# Minibinder design against serine O-acetyltransferase

The target is serine O-acetyltransferase from the Terrabacteria group; the sequence shown may be a single domain of it.

Target sequence: MNAIEHLIGFRNSIPKPFRRFITFLIQLYGADIPQTTQIGRNVRFPHNATGTVLHPNVVIKENCVIYQNVTIGRSDVEKPFTGDFELVIEEGCIVGAGAKILAAQGKPLHVGKKSMIGANAVLLCSTGDNEVWAGVPARKVGMRNQGN

Starting binder, a 76-residue minibinder: SGFSADRVRRYEYEDTNHVLVIFVDPERDVAIVVGREKGGDEAVAVPVDGWNSITEDDIRALPTVIQFTLNFLRAN

This is the structural model for those sequences.
Amino acid sequence: MNAIEHLIGFRNSIPKPFRRFITFLIQLYGADIPQTTQIGRNVRFPHNATGTVLHPNVVIKENCVIYQNVTIGRSDVEKPFTGDFELVIEEGCIVGAGAKILAAQGKPLHVGKKSMIGANAVLLCSTGDNEVWAGVPARKVGMRNQGN
Amino acid sequence: SGFSADRVRRYEYEDTNHVLVIFVDPERDVAIVVGREKGGDEAVAVPVDGWNSITEDDIRALPTVIQFTLNFLRAN
């Protein structure tokens, strides 16, 4: 478990008035992971989440791997935030280094269970389960192996 | 700065292993907890939001936050 993974876990274990300080320590590593971003059990952040930016309202379910330089947030940055924003990385997903997963308000985006988003991919719509998506814009390029 | 020393209240808190000095600005609803291990000379400052609403259970968690911070800074 790396420093960012320890900080996130500890932040979840302490009372709310103290959490902003832990969020500041996370920011010293060059990661933007708000205390309101819901991060499930056993989520890994290789390379101490260097350059990773997560929107406050994003949900990352358990057992995901989120590589460095990932952005998960809004595509409609020119509009005011209304709160009508839903972006969920379902359990067991792998998000490759440099990937951008971007949703507009009013258009929920779910990355289906056990899916893989390729390095530097730009994902703008939901996926199914066990899918591999890559490219700019990302397209389905395969399925994850299930035979192990 | 806009911070007034006349309105800051100072409290001391101690448990078996730690000494904490808490500087409270109730008008801004914040505090700064300066904590160290007993017998140690390193101190850390931890800002606290929402001090006016803080519970006794929250206060009892402060030594854990101080100790984690001391250990984290020593390792990094």

Structures and outcomes alike were computed, not measured: each effect came from comparing how a structure prediction model scored the interfaces.

## 1. Aspartate 58 to tryptophan, valine 65 to phenylalanine

Both substitutions were on the binder's helix. In the starting design, the first baseline, Asp58 lay against target residues Pro15 and Phe18, and Val65 against Ile14 and Phe18.

The Asp58 to tryptophan, Val65 to phenylalanine variant was predicted to lose a great deal of affinity for the target. The baseline stayed as it was.

The model did not settle on a reliable placement for this complex, so no new contacts can be described. Both new side chains are much bulkier than the old ones, and one plausible reason is that the surface around Phe18 had no room for them.

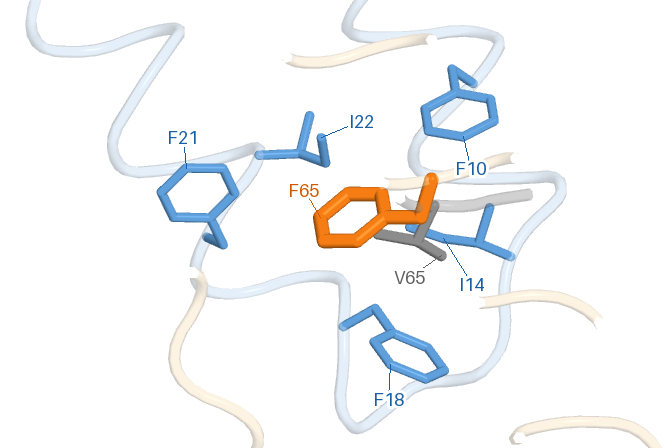
Close-up of valine 65 to phenylalanine, with the old side chain in gray, the new one in orange and target residues Phe10, Ile14, Phe18, Phe21 and Ile22 in blue. The close-ups each come from a single predicted structure, whose polar contacts are dashed; the text goes by what most predictions agree on, which may be fewer bonds.

## 2. Asparagine 71 to aspartate

Asn71 is also on the helix, but it had no lasting contact with the target. The substitution swapped a neutral amide for a negatively charged carboxylate of nearly the same size.

The asparagine 71 to aspartate substitution was predicted to enhance affinity for the target. It was carried forward into the new baseline.

Asp71 made no steady contact with the target either, so the contacts do not explain the gain. The change in charge is the obvious difference, but how it might have helped remains open.

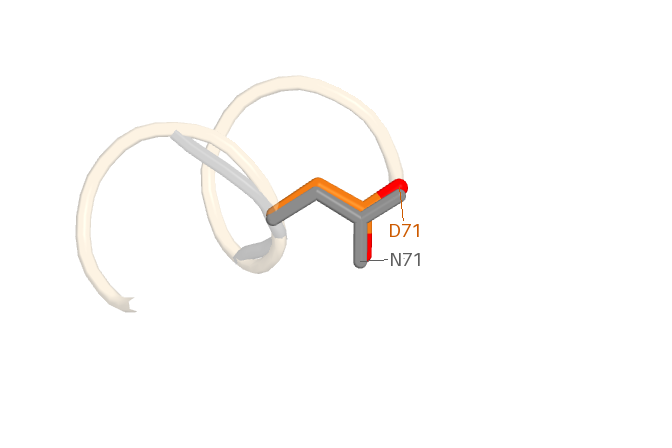
Close-up of asparagine 71 to aspartate, where no target residue is near enough to be drawn.

## 3. Valine 30 to threonine, phenylalanine 72 to tryptophan

Val30, on the third strand, had no steady contact with the target. Phe72, near the end of the helix, packed against target residues Ala3, Leu7 and Tyr29.

Under valine 30 to threonine with phenylalanine 72 to tryptophan, the predicted affinity of this binder moved upward. Both substitutions joined the baseline.

Thr30 still touched nothing on the target. Trp72 packed against Leu25, Leu28 and Tyr29, and also formed a hydrogen bond to Tyr29. Tryptophan is larger than phenylalanine and, unlike it, can hydrogen bond through its side chain, which probably suited this spot. The two changes were not tested apart, so the gain cannot be assigned to Trp72 alone.

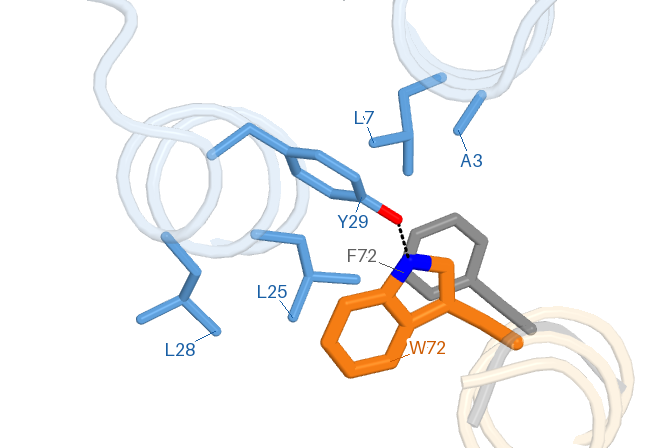
Close-up of phenylalanine 72 to tryptophan, with target residues Ala3, Leu7, Leu25, Leu28 and Tyr29.

## 4. Aspartate 49 to leucine, aspartate 58 to phenylalanine

This design replaced two acidic residues with hydrophobic ones. Asp49, on the fourth strand, formed a salt bridge with the target's Arg20. Asp58, on the helix, rested against Pro15 and Phe18.

For the Asp49 to leucine, Asp58 to phenylalanine variant, binding was expected to be far weaker than the baseline's. Neither substitution was kept.

No dependable pose emerged. Leucine has no charge and cannot pair with Arg20, so the lost salt bridge is a likely contributor. How much the bulkier residue at 58 added cannot be told from this pair.

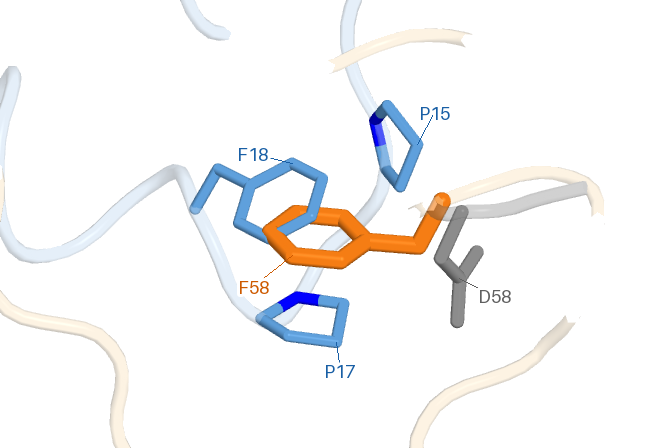
Close-up of aspartate 58 to phenylalanine, laid onto the earlier design's pose, with target residues Pro15, Pro17 and Phe18.

## 5. Aspartate 58 to histidine, leucine 62 to valine

Positions 58 and 62 are one turn apart on the helix. In the baseline, Asp58 touched the target's Pro15 and Phe18, while Leu62 packed on Phe18.

In the Asp58 to histidine, Leu62 to valine variant, the binder's predicted hold on the target was much weaker. The baseline did not change.

His58 lay against Pro15 and Pro17 and no longer reached Phe18. Val62 still touched Phe18, but Ile54, in a nearby binder loop, lost its own contact there. The backbone of Asp49 gained a hydrogen bond with the backbone of Pro17, which evidently did not make up the difference. Poorer coverage of Phe18, partly from the shorter valine, is the likeliest reading.

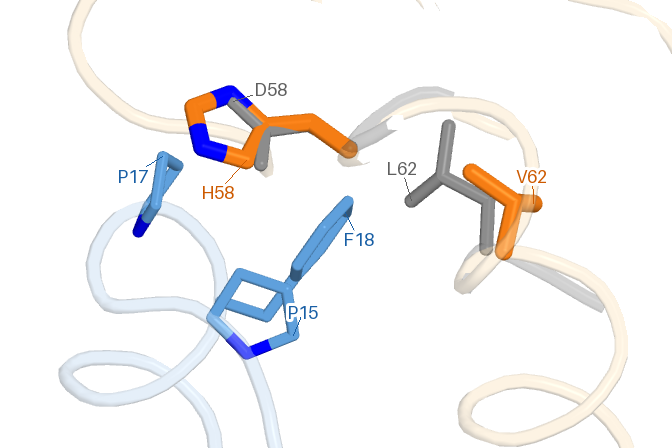
Close-up of aspartate 58 to histidine and leucine 62 to valine, with target residues Pro15, Pro17 and Phe18.

## 6. Phenylalanine 68 to valine, threonine 69 to methionine

Phe68 packed against the target's Leu7 and Phe10. Its helix neighbor Thr69 sat on Phe21. One substitution shrank a side chain and the other lengthened one.

With phenylalanine 68 to valine and threonine 69 to methionine made, binding to the target was predicted to be much poorer. Both were dropped.

The model gave no trustworthy placement, so the new contacts are unknown. Valine is smaller than phenylalanine and has no aromatic ring, so it probably filled the space beside Leu7 and Phe10 less well. The part played by Met69 is unresolved.

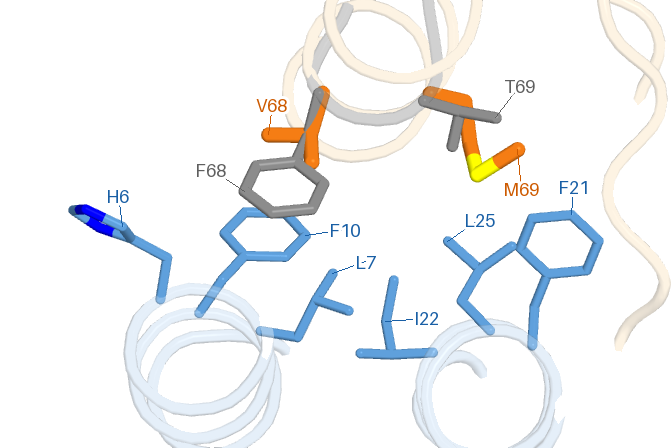
Close-up of phenylalanine 68 to valine and threonine 69 to methionine, with target residues His6, Leu7, Phe10, Phe21, Ile22 and Leu25.

## 7. Valine 65 to phenylalanine, tryptophan 72 to valine

Val65 touched the target's Ile14 and Phe18. Trp72, carried in the baseline, packed against Leu25, Leu28 and Tyr29 and hydrogen bonded to Tyr29.

The Val65 to phenylalanine, Trp72 to valine variant was predicted to lose much of its affinity for the target. The baseline was retained.

Again the complex could not be placed with confidence. Valine's side chain is far smaller than tryptophan's and cannot form a hydrogen bond, so the contacts with Tyr29 were probably reduced. Phe65 was present as well, and the design does not separate the two.

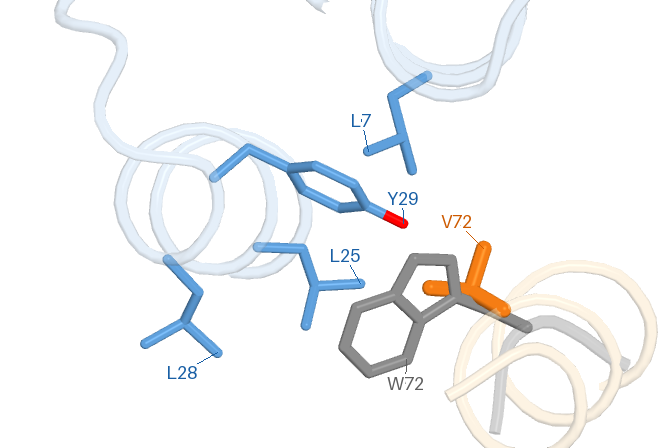
Close-up of tryptophan 72 to valine, with target residues Leu7, Leu25, Leu28 and Tyr29.

## 8. Proline 26 to aspartate

Pro26 is in a binder loop and had no steady contact with the target. The substitution introduced a negative charge and removed a rigid residue.

The proline 26 to aspartate substitution was predicted to be roughly neutral with respect to affinity for the target. It was not carried forward.

Asp26 made no steady contact either, which fits a position away from the interface.

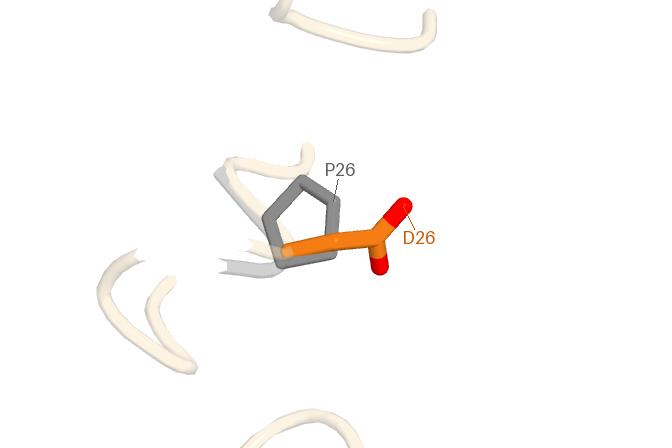
Close-up of proline 26 to aspartate, where no target residue is near enough to be drawn.

## 9. Phenylalanine 68 to isoleucine

Here position 68 was changed alone. Phe68 packed on the target's Leu7 and Phe10; isoleucine is also hydrophobic, but smaller and not aromatic.

Under phenylalanine 68 to isoleucine, the predicted affinity of this binder moved sharply downward. Phe68 stayed in the baseline.

Ile68 kept Phe10 but lost Leu7. Trp72 picked up a contact with Leu7, while Thr64 let go of Phe10. The likely reason is that isoleucine, though just as greasy, could not cover the area that the aromatic ring had.

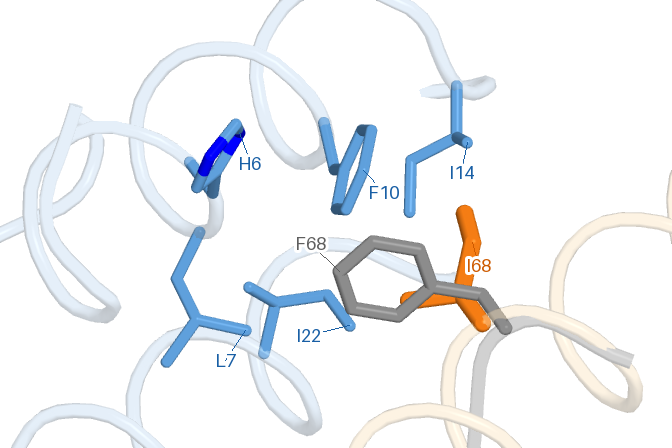
Close-up of phenylalanine 68 to isoleucine, with target residues His6, Leu7, Phe10, Ile14 and Ile22.

## 10. Valine 48 to serine, leucine 62 to phenylalanine

Val48, on the fourth strand, and Leu62, on the helix, both packed on the target's Phe18. One became small and polar, the other larger and aromatic.

For the Val48 to serine, Leu62 to phenylalanine variant, binding was expected to be far weaker than the baseline's. The baseline stood.

No clear pose was obtained. Serine offers less hydrophobic surface to Phe18 than valine does, which may have hurt, but the share due to Phe62 is unknown.

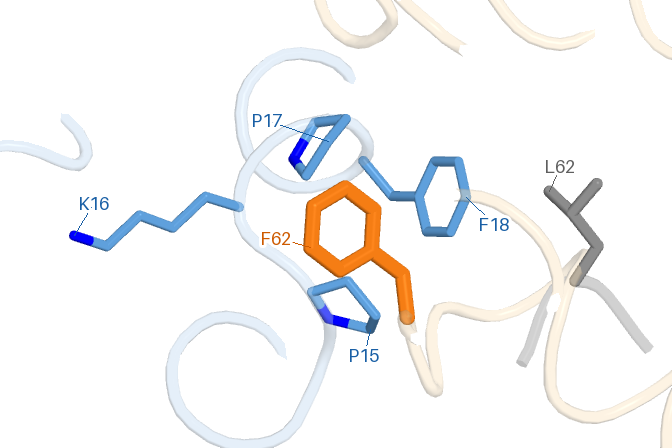
Close-up of leucine 62 to phenylalanine, laid onto the earlier design's pose, with target residues Pro15, Lys16, Pro17 and Phe18.

## 11. Leucine 62 to glutamine, valine 65 to glutamine

Leu62 packed on the target's Phe18, and Val65 on Ile14 and Phe18. Both were replaced by glutamine, which is polar and uncharged.

In the Leu62 to glutamine, Val65 to glutamine variant, the binder's predicted hold on the target was much weaker. Neither substitution was kept.

The predicted complex was too uncertain to read contacts from. Polar amides facing Ile14 and Phe18 would be expected to pay a cost for losing water without gaining a good partner, a reasonable explanation for the pair as a whole.

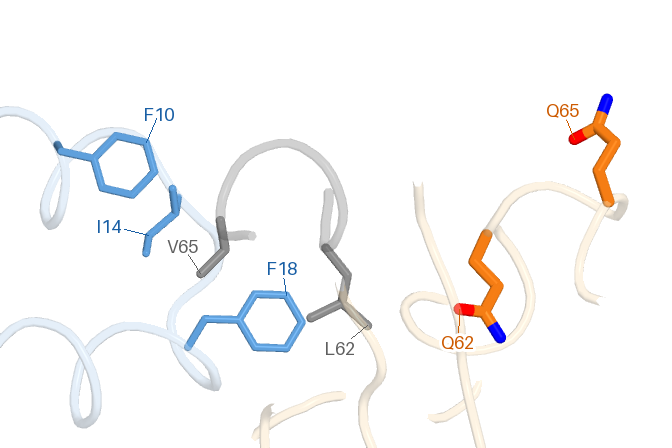
Close-up of valine 65 to glutamine and leucine 62 to glutamine, laid onto the earlier design's pose, with target residues Phe10, Ile14 and Phe18.

## 12. Leucine 62 to tyrosine, phenylalanine 68 to isoleucine

This design put a larger, aromatic residue at position 62, against the target's Phe18, and isoleucine at position 68, where Phe68 packed on Leu7 and Phe10.

With leucine 62 to tyrosine and phenylalanine 68 to isoleucine made, binding to the target was predicted to be much poorer. The baseline was unchanged.

The pose was not reliable. Isoleucine at 68 had already been predicted to be very costly by itself, so it could account for much of this result. Tyr62 evidently did not rescue it, but its own effect is hidden.

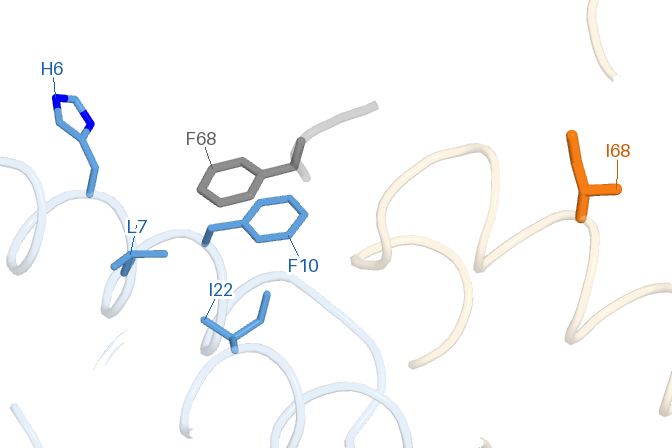
Close-up of phenylalanine 68 to isoleucine, laid onto the earlier design's pose, with target residues His6, Leu7, Phe10 and Ile22.

## 13. Alanine 45 to threonine, valine 46 to alanine

These neighbors are on the fourth strand. Ala45 only grazed the target's Phe21, whereas Val46 packed on it properly.

The Ala45 to threonine, Val46 to alanine variant was predicted to lose a great deal of affinity for the target. The baseline was kept.

Thr45 still only brushed Phe21, and Ala46 still packed on it. Around them the contacts shifted: Pro47 moved from Phe21 to Arg20, Val65 and Ile66 gained Phe21, Thr69 lost it, and Trp72 lost Leu28. Alanine's smaller side chain may have left Phe21 less well supported, though the pair does not prove it.

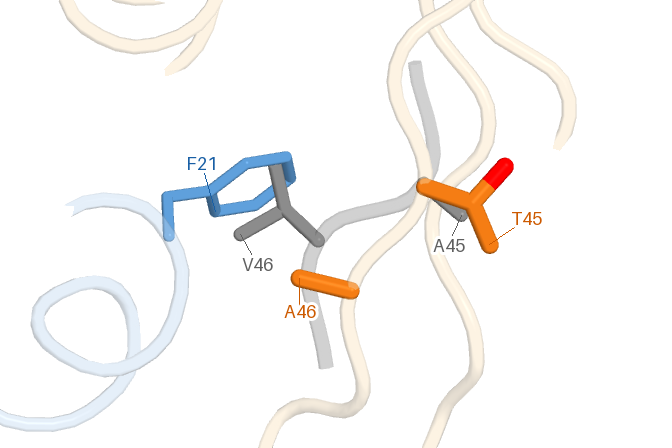
Close-up of valine 46 to alanine and alanine 45 to threonine, with the old binder laid onto the new pose and target residue Phe21.

## 14. Valine 19 to aspartate

Val19, on the second strand, had no steady contact with the target. The substitution exchanged a hydrophobic side chain for a negatively charged one.

The valine 19 to aspartate substitution was predicted to be about neutral with respect to affinity for the target. The baseline kept Val19.

Asp19 made no steady contact with the target, consistent with a site that takes little part in binding.

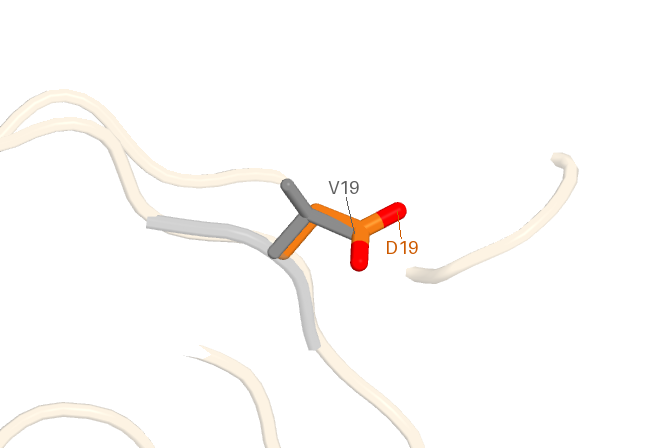
Close-up of valine 19 to aspartate, where no target residue is near enough to be drawn.

## 15. Proline 47 to phenylalanine, alanine 61 to threonine

Pro47, on the fourth strand, packed on the target's Phe21. Ala61, on the helix, packed on Pro15. Both substitutions enlarged the side chain.

Under proline 47 to phenylalanine with alanine 61 to threonine, the predicted affinity of this binder moved upward. Both were carried into the new baseline.

Phe47 reached Arg20, Phe21 and Phe24, and Thr61 touched Phe18 as well as Pro15. Elsewhere, Asp49 packed on Arg20 and its backbone hydrogen bonded with the backbone of Pro17, while Val65 gained Phe10. The broader contact made by the large aromatic ring is a likely source of the gain, but Thr61 may have shared in it.

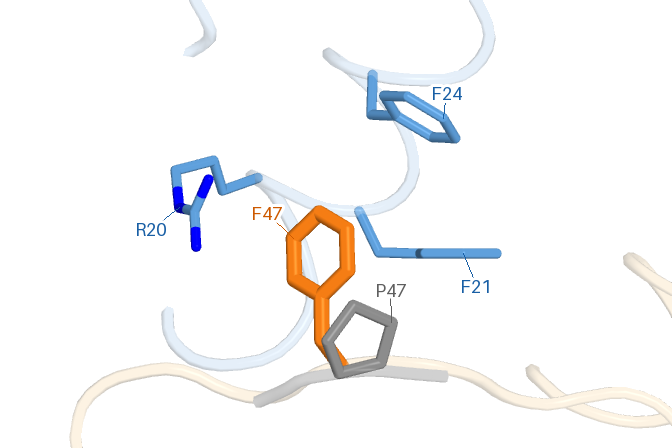
Close-up of proline 47 to phenylalanine, with target residues Arg20, Phe21 and Phe24.

## 16. Phenylalanine 47 to valine, isoleucine 54 to phenylalanine

Phe47, now part of the baseline, packed on the target's Arg20, Phe21 and Phe24. Ile54, in the loop before the helix, packed on Pro17 and Phe18.

For the Phe47 to valine, Ile54 to phenylalanine variant, binding was expected to be far weaker than the baseline's. Both were rejected.

Val47 made only slight contact with Pro17, Arg20 and Phe21, and none with Phe24. Phe54 kept Pro17 and Phe18, but Asp49 no longer packed on Arg20, and Asp58 lost both Pro15 and Phe18. The smaller side chain at 47 probably gave up useful surface; the bulkier Phe54 may also have disturbed its surroundings.

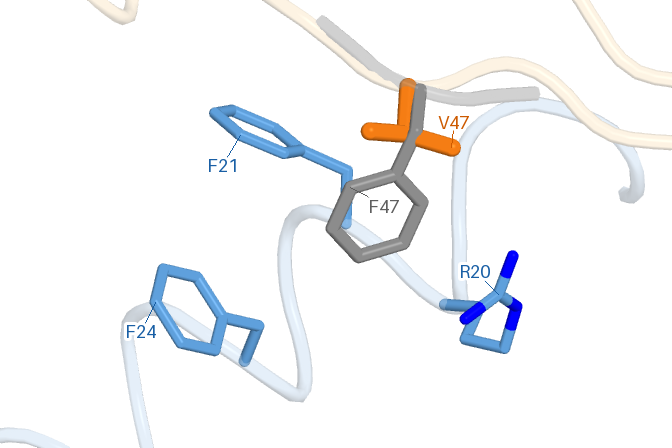
Close-up of phenylalanine 47 to valine, with target residues Arg20, Phe21 and Phe24.

## 17. Alanine 45 to glycine, valine 48 to methionine

Ala45 lightly touched the target's Phe21, and Val48 packed on Pro17 and Phe18. The first substitution removed a methyl group; the second put in a longer, more flexible hydrophobic chain.

In the Ala45 to glycine, Val48 to methionine variant, the binder's predicted hold on the target was weaker. The baseline remained.

Gly45 and Met48 touched the same target residues as before, and the only listed loss was Ile54's contact with Pro17. That explains the drop only in part. The added flexibility of both new residues is a possible factor.

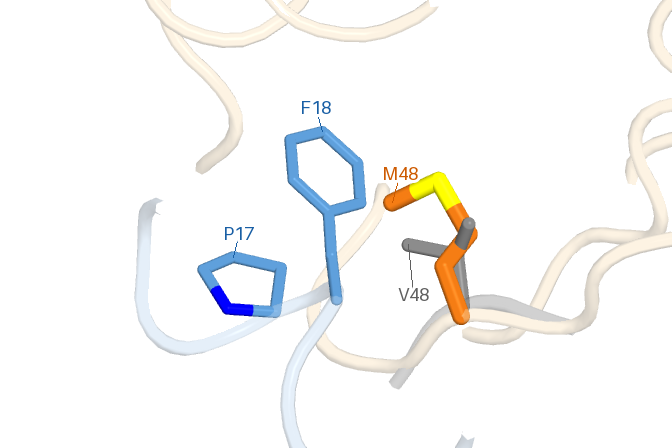
Close-up of valine 48 to methionine, with target residues Pro17 and Phe18.

## 18. Leucine 62 to tryptophan, phenylalanine 68 to methionine

Leu62 packed on the target's Phe18. In the current baseline, Phe68 reached His6, Leu7, Phe10 and Ile22. The substitutions put a much larger aromatic residue at 62 and a flexible, non-aromatic one at 68.

With leucine 62 to tryptophan and phenylalanine 68 to methionine made, binding to the target was predicted to be much poorer. Neither was carried forward.

No settled pose was found. Losing the ring at 68 is a likely part of the cause, since isoleucine there had also been predicted to do badly, but Trp62 may have contributed.

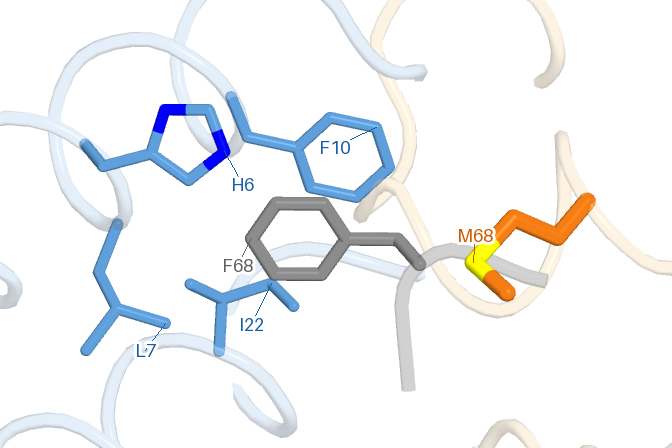
Close-up of phenylalanine 68 to methionine, laid onto the earlier design's pose, with target residues His6, Leu7, Phe10 and Ile22.

## Final design

The best design overall was the one from section 15. It carries threonine 30, phenylalanine 47, threonine 61, aspartate 71 and tryptophan 72, and was predicted to bind far better than the starting design, with a confidently modelled interface.

Final binder: SGFSADRVRRYEYEDTNHVLVIFVDPERDTAIVVGREKGGDEAVAVFVDGWNSITEDDIRTLPTVIQFTLDWLRAN

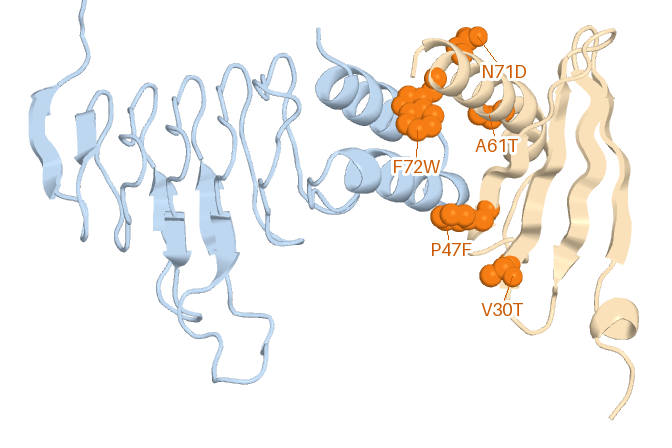
The whole final complex, with the target in pale blue, the binder in pale orange and the side chains that differ from the start as orange spheres.

## What this target wants from a binder

The target presents a largely hydrophobic helical surface, with Arg20 as a charged point within it. The predictions favor a binder helix and a neighboring strand that cover this surface with side chains of well-matched size.

Position 68 gave the clearest lesson. Phenylalanine is favored beside Leu7 and Phe10: isoleucine alone was predicted to be much worse, and the designs with valine or methionine there also fell far. At 72, tryptophan is favored for its contacts with Leu25, Leu28 and Tyr29, and at 47, phenylalanine for its reach across Arg20, Phe21 and Phe24. The evidence for both comes from paired substitutions.

Around Phe18, more bulk was not the answer. Leu62 and Val65 are best left as compact hydrophobic residues; larger aromatics and glutamine at either site appeared only in designs predicted to be much worse, as did valine at 62. Val48 also looks well suited, with serine and methionine both in weaker designs. Val46 is best kept against Phe21. These too were paired tests.

Asp49 should keep its negative charge opposite Arg20. Asp58 is also worth keeping, since tryptophan, phenylalanine and histidine all came in designs predicted to be much worse, though the contacts do not fully say why.

Away from the interface, positions 19 and 26 tolerated aspartate with little predicted change. Aspartate 71 is favored despite touching nothing, a reminder that contacts do not account for everything.